The target is an Abi family protein.

Target sequence: MKDINAIKTYLKLSPESKPYLSCKEQIILLKDRGLIIDDEKFALMQLETISYYSLINSYSHFFKQKSNEFFVKGTHFRDLFHCYQNDMRLKNLYFKYLILIEQSLKNNVAAVVAKNFGVNEPKTSGLI

Starting binder sequence: SVRLKVLELIKELLEAIIEENKEQRDKMPAPFYKEKVQKNIDKTEKLLDEVNEEIEEEEEEENE

A model of the two together, with the target as the first chain:
Amino acid sequence: MKDINAIKTYLKLSPESKPYLSCKEQIILLKDRGLIIDDEKFALMQLETISYYSLINSYSHFFKQKSNEFFVKGTHFRDLFHCYQNDMRLKNLYFKYLILIEQSLKNNVAAVVAKNFGVNEPKTSGLI
Amino acid sequence: SVRLKVLELIKELLEAIIEENKEQRDKMPAPFYKEKVQKNIDKTEKLLDEVNEEIEEEEEEENE
């Protein structure tokens, strides 16, 4: 499956009927769509590690004209990779603060329970 | 208070997101991408304004 026309036909199949497209074939397709790949070995490694869906499909819409499968002129593979890296940094920020918020809530629930049950045992409200 | 502590953590998160997105915007040459990131910055800055208002309200209630 090295012919660009065969790859194009393959990509028009439904998701359930698509055979595997190798990372080298994915690079051929990306180049044909106008993506500049400065370092093919690097691109192969990222496609093998991250996946086409996570790296290309997730961010391609930022770099394509609306009704077109072609990348805007001057788009590099590293631009899509930097989008992925930024999303990973943002996800790490979200996880960091979600953990801190959870810890703050757990500590305050424990304090409320200790105050209401350690000194007096009335039937309590739904604070917990 | 728990609400104030949570609001301050959300504020720190929004500030960090804005900073990270500004760096990404400045690194990227693609105009459509920069425009989308700028829209996200603007939305996040509006959320930060709302969080700051909630913090001020919560601080006033705790001081009364």

All structures and binding changes described here are computed predictions, and none has been checked by measurement.

## Variant 1

What happens when the starting binder, our first reference, receives K27->L in helix 1?

Result: Predicted binding is improved. K27 sits near the target's R89, another positive charge, whereas leucine rests against the target's H82. Less repulsion and added packing probably both contribute. This variant becomes the reference.

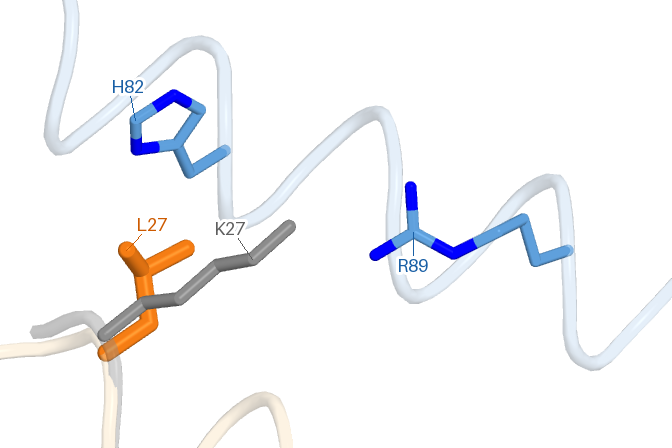
K27->L near target H82 and R89, with the old side chain in gray, the new one in orange and target residues in blue. In every panel, a dashed line is a polar contact in that particular model; the text counts only contacts that most of the models share.

## Variant 2

How does A16->R in helix 1 fare?

Result: It is expected to hurt. Arginine keeps alanine's contact with target L93 but brings a positive charge near target K96, a likely source of repulsion. A16 stays.

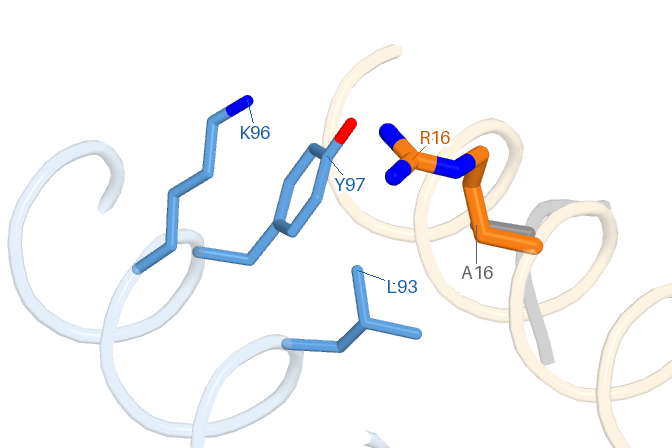
A16->R beside target L93, K96 and Y97.

## Variant 3

What follows from L9->I + N21->H + M28->P?

Result: Predicted affinity decreases sharply. In helix 1, I9 still meets target Y97, L100 and I101, while H21 trades a hydrogen bond to target N86 for contact with L90. In the loop, M28 lies against target F63 and D79, but proline only grazes D79. Binder Q24 also loses its hydrogen bond to the target. The blame cannot be divided, and the reference stands.

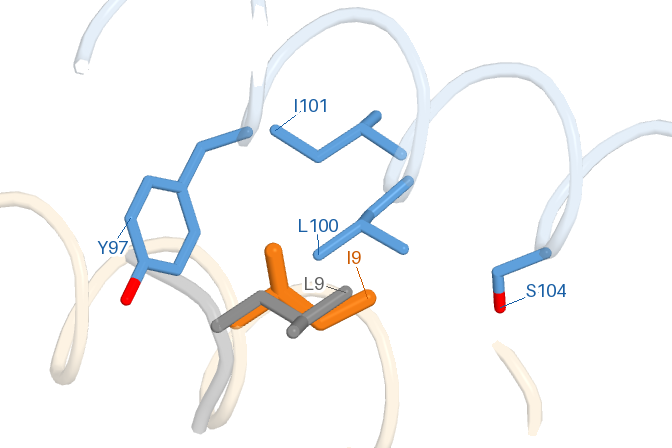
L9->I among target Y97, L100, I101 and S104.

## Variant 4

Does Q24->Y in helix 1 help or hurt?

Result: Predicted binding is reduced. Glutamine touches target N86 and hydrogen-bonds to the backbone of H82. Tyrosine spreads over target H82, C83 and N86 without that bond. Binder L27 and M28 also lose contact with target H82 and D79, respectively, so the losses may outweigh the new packing. The mutation is not adopted here.

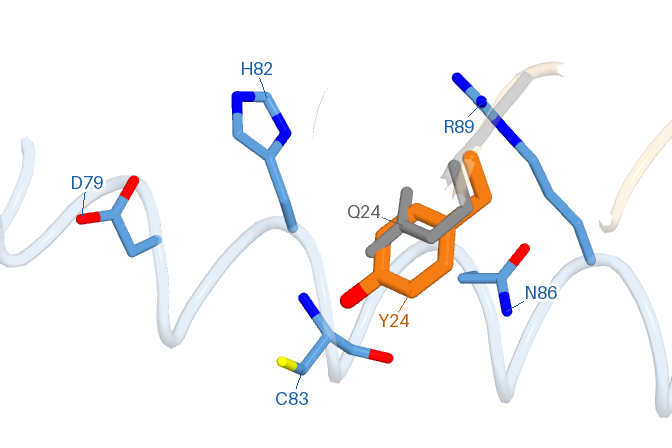
Q24->Y with target D79, H82, C83, N86 and R89.

## Variant 5

What is the effect of V6->T + M28->R + K36->M?

Result: The combination is expected to hurt badly. V6 in helix 1 sits against target I101, which the more polar threonine only brushes. R28 forms a salt bridge with target D79 and meets H82, but gives up F63. Position 36 in helix 2 still touches target F62. Weaker hydrophobic packing and the loss of binder Q24's hydrogen bond may explain the drop. None is kept.

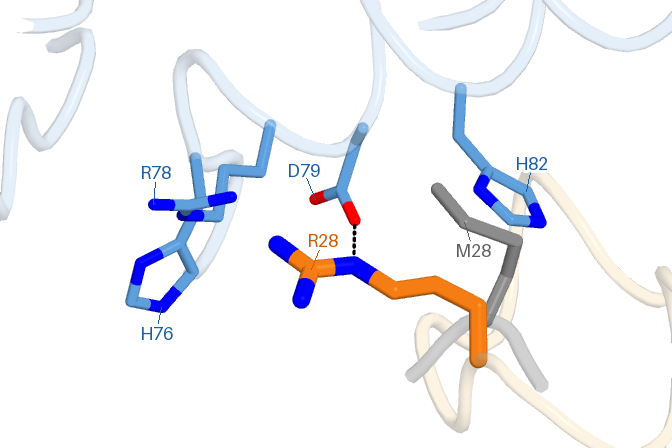
M28->R near target H76, R78, D79 and H82, with the old binder laid onto the new pose.

## Variant 6

How does Q24->Y + P29->L + E58->Q compare with the reference?

Result: Predicted affinity increases. Y24 again covers target H82, C83 and N86. In the loop, P29 simply rests on target D79, whereas L29 reaches target H76, and the backbones of binder L29 and A30 both hydrogen-bond to D79. Position 58 in helix 2 has no steady target contact either way, and binder E20 loses its salt bridge to target R89.

Since Q24->Y alone is unfavorable, the loop change is a plausible explanation: unlike proline, leucine has a backbone NH to donate. It is not tested alone, however. All three mutations enter the reference.

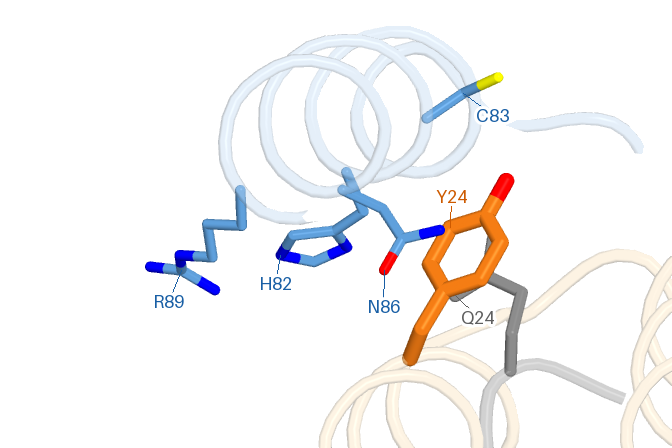
Q24->Y against target H82, C83, N86 and R89.

## Variant 7

What does L13->Y + A30->S + F32->V do?

Result: Predicted binding is reduced. Y13 in helix 1 keeps leucine's target partners, L93, Y94 and Y97. S30 loses alanine's packing with target F63 and its backbone bond to D79, which may be the main cost. V32 in helix 2 loses a faint contact with target F62. The reference is retained.

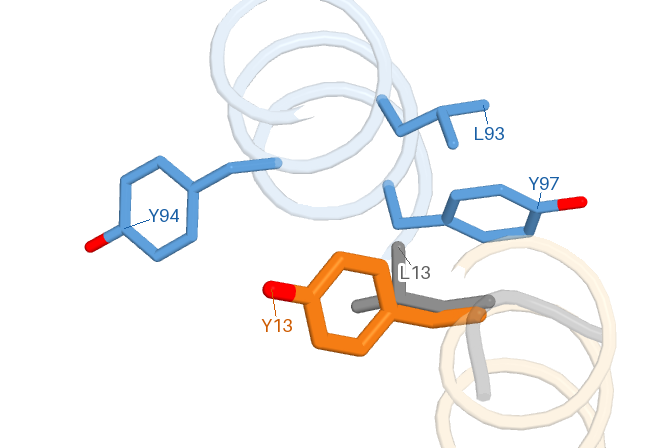
L13->Y beside target L93, Y94 and Y97.

## Variant 8

How does helix 1 respond to E12->D + Y24->E + L27->P?

Result: Predicted affinity decreases greatly. In the reference, E12 touches target Y97, while Y24 and L27 cover the patch around target H82. The variant cannot be placed reliably on the target, so its contacts are unknown. Proline may disrupt the helix, and glutamate removes an aromatic surface. All three are dropped.

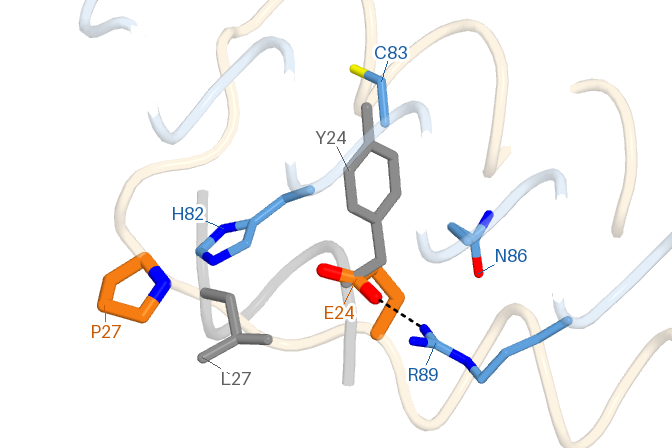
Y24->E + L27->P with target H82, C83, N86 and R89.

## Variant 9

What comes of I17->V in helix 1?

Result: Predicted binding is essentially unchanged. Both side chains reach target L90 and Y94, suggesting that isoleucine's extra carbon matters little. I17 remains.

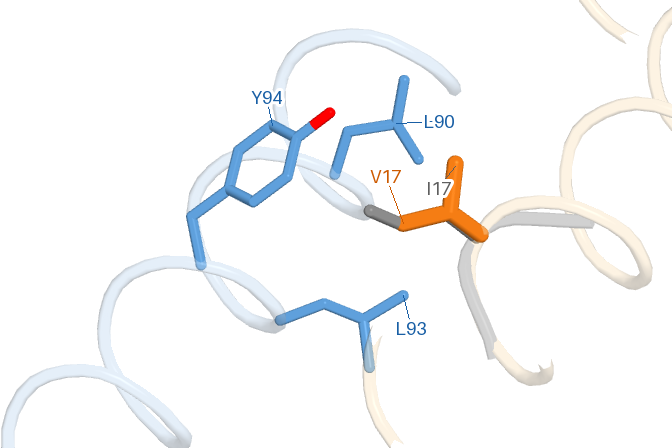
I17->V near target L90, L93 and Y94.

## Variant 10

Does V6->W + A16->F + L27->S, all in helix 1, help or hurt?

Result: It is expected to hurt considerably. W6 leaves target I101 for S104 and L105, hydrogen-bonding to S104. F16 adds target Y97 to its L93 contact, and S27 stays on target H82 with a new backbone hydrogen bond. These contacts do not readily explain the drop, though the large rings may fit poorly. The reference holds.

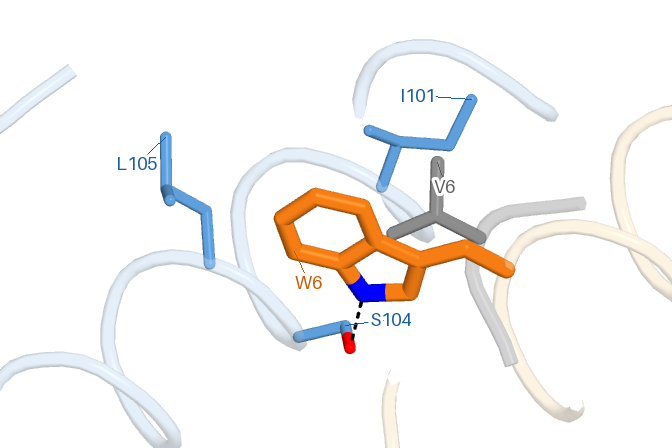
V6->W beside target I101, S104 and L105.

## Variant 11

What happens with E20->I in helix 1?

Result: Predicted affinity stays about the same. E20 only skims the target, while isoleucine settles against target R89 and L90. Binder E23 gains a salt bridge to target R89, and binder E12 a hydrogen bond to target Y97. The added contacts bring no clear benefit, and E20 stays.

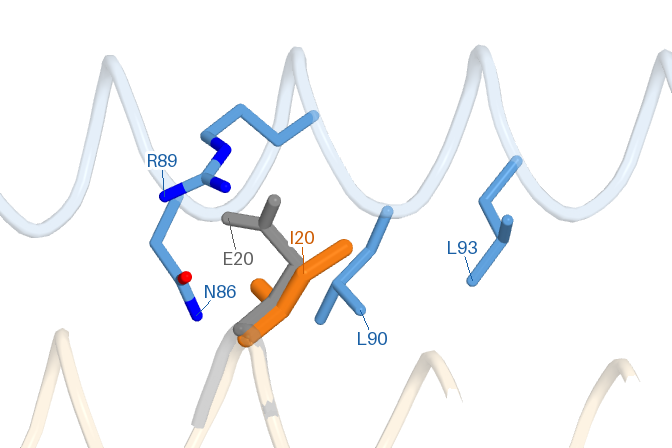
E20->I among target N86, R89, L90 and L93.

## Variant 12

How does R3->K, early in helix 1, fare?

Result: Predicted binding is about unchanged, as suits a position where neither residue steadily touches the target. Binder E20 regains contacts with target R89 and L90, without evident effect. R3 is kept.

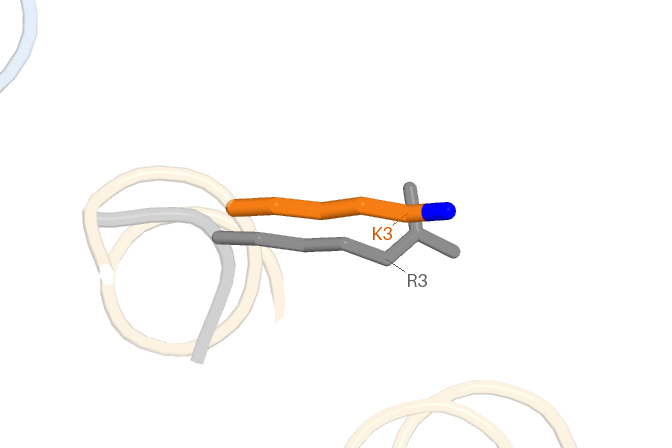
R3->K, with no target residue close enough to draw.

## Variant 13

What follows from E20->I + N21->D + Y33->R?

Result: Predicted affinity decreases. I20 again meets target R89 and L90, D21 preserves the hydrogen bond to target N86, and R33 in helix 2 still touches target F62 and F63. E20->I alone is neutral, so suspicion falls on the other two. Arginine may suit the two phenylalanines less well than tyrosine does. The variant is set aside.

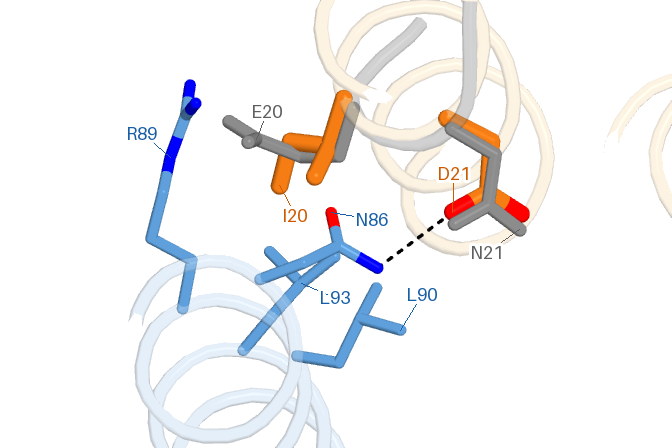
E20->I + N21->D near target N86, R89, L90 and L93.

## Variant 14

What is the effect of I10->L + A30->K + F32->Y?

Result: Predicted binding is greatly reduced. L10 in helix 1 and Y32 lose only faint contacts. K30 abandons target F63 and D79 for F62 and hydrogen bonds to the backbones of H61 and K64. The binder shifts, separating its N21, Y24 and M28 from target N86, H82 and F63, respectively. That displacement is a likely cause, and the reference stays.

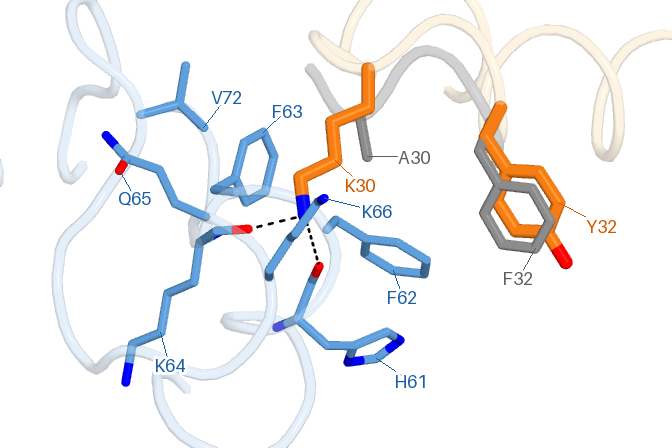
A30->K + F32->Y near target H61, F62, F63 and K64, with the old binder laid onto the new pose.

## Variant 15

What does V6->I do?

Result: No real change in binding is expected. Isoleucine keeps target I101 and adds L105, but binder V2 loses L105, so the changes may cancel. V6 remains.

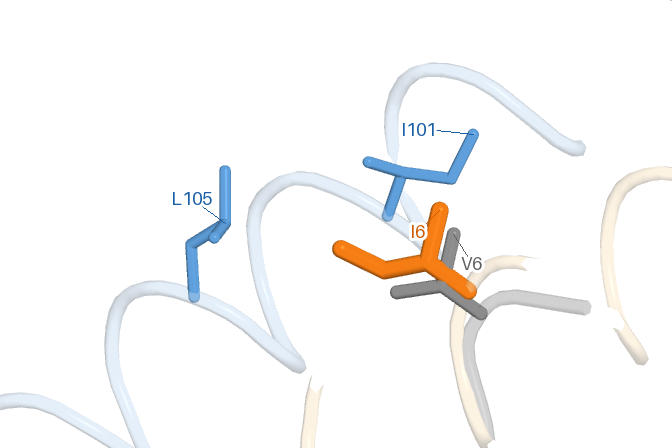
V6->I beside target I101 and L105.

## Variant 16

How does L9->V compare with the reference?

Result: It is expected to hurt. Valine touches the same target residues, Y97, L100 and I101, but being shorter and less inclined to form a helix, it may fit less snugly. L9 is retained.

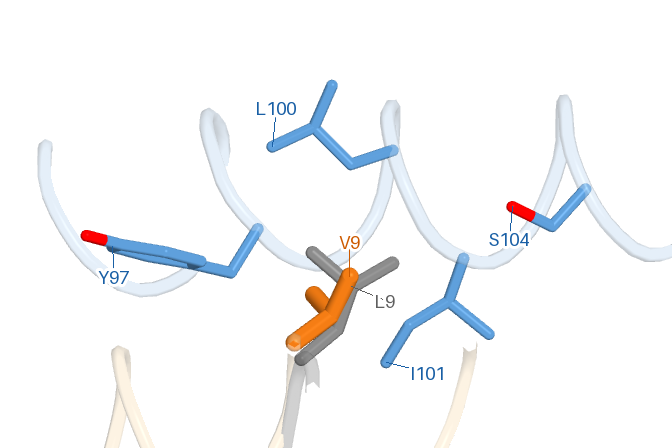
L9->V among target Y97, L100, I101 and S104.

## What the target wants

The best design is variant 6, which carries Q24->Y + K27->L + P29->L + E58->Q. Its predicted binding is greatly improved over the start, and its interface is modelled with confidence.

Final binder sequence: SVRLKVLELIKELLEAIIEENKEYRDLMLAPFYKEKVQKNIDKTEKLLDEVNEEIEEQEEEENE

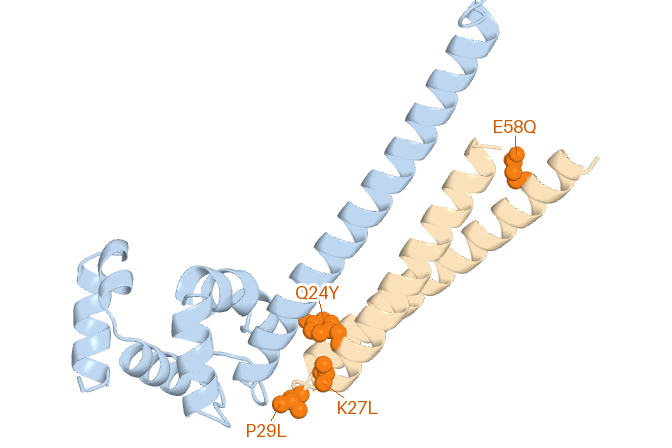
The final complex, with the target in pale blue, the binder in pale orange and side chains that differ from the start as orange spheres.

The predictions favor a nonpolar face on helix 1, where binder V6, L9, L13, A16 and I17 follow the target from L90 to I101. Position 9 prefers leucine to valine, while positions 6 and 17 accept valine or isoleucine. Further along, binder N21 hydrogen-bonds to target N86, and leucine at 27 suits target H82.

In the favored loop, M28 and a small A30 lie against target F63, and the backbones of L29 and A30 bond to target D79. Binder Y24 is favored only in the combination that includes L29, and binder Y33 supplies an aromatic partner for target F62 and F63.

The predictions argue against positive charges near target R89 or K96. Less certainly, because these mutations come in groups, they also disfavor large rings at binder positions 6 and 16, proline at 27 or 28, and replacing M28, A30 or Y33 with more polar residues.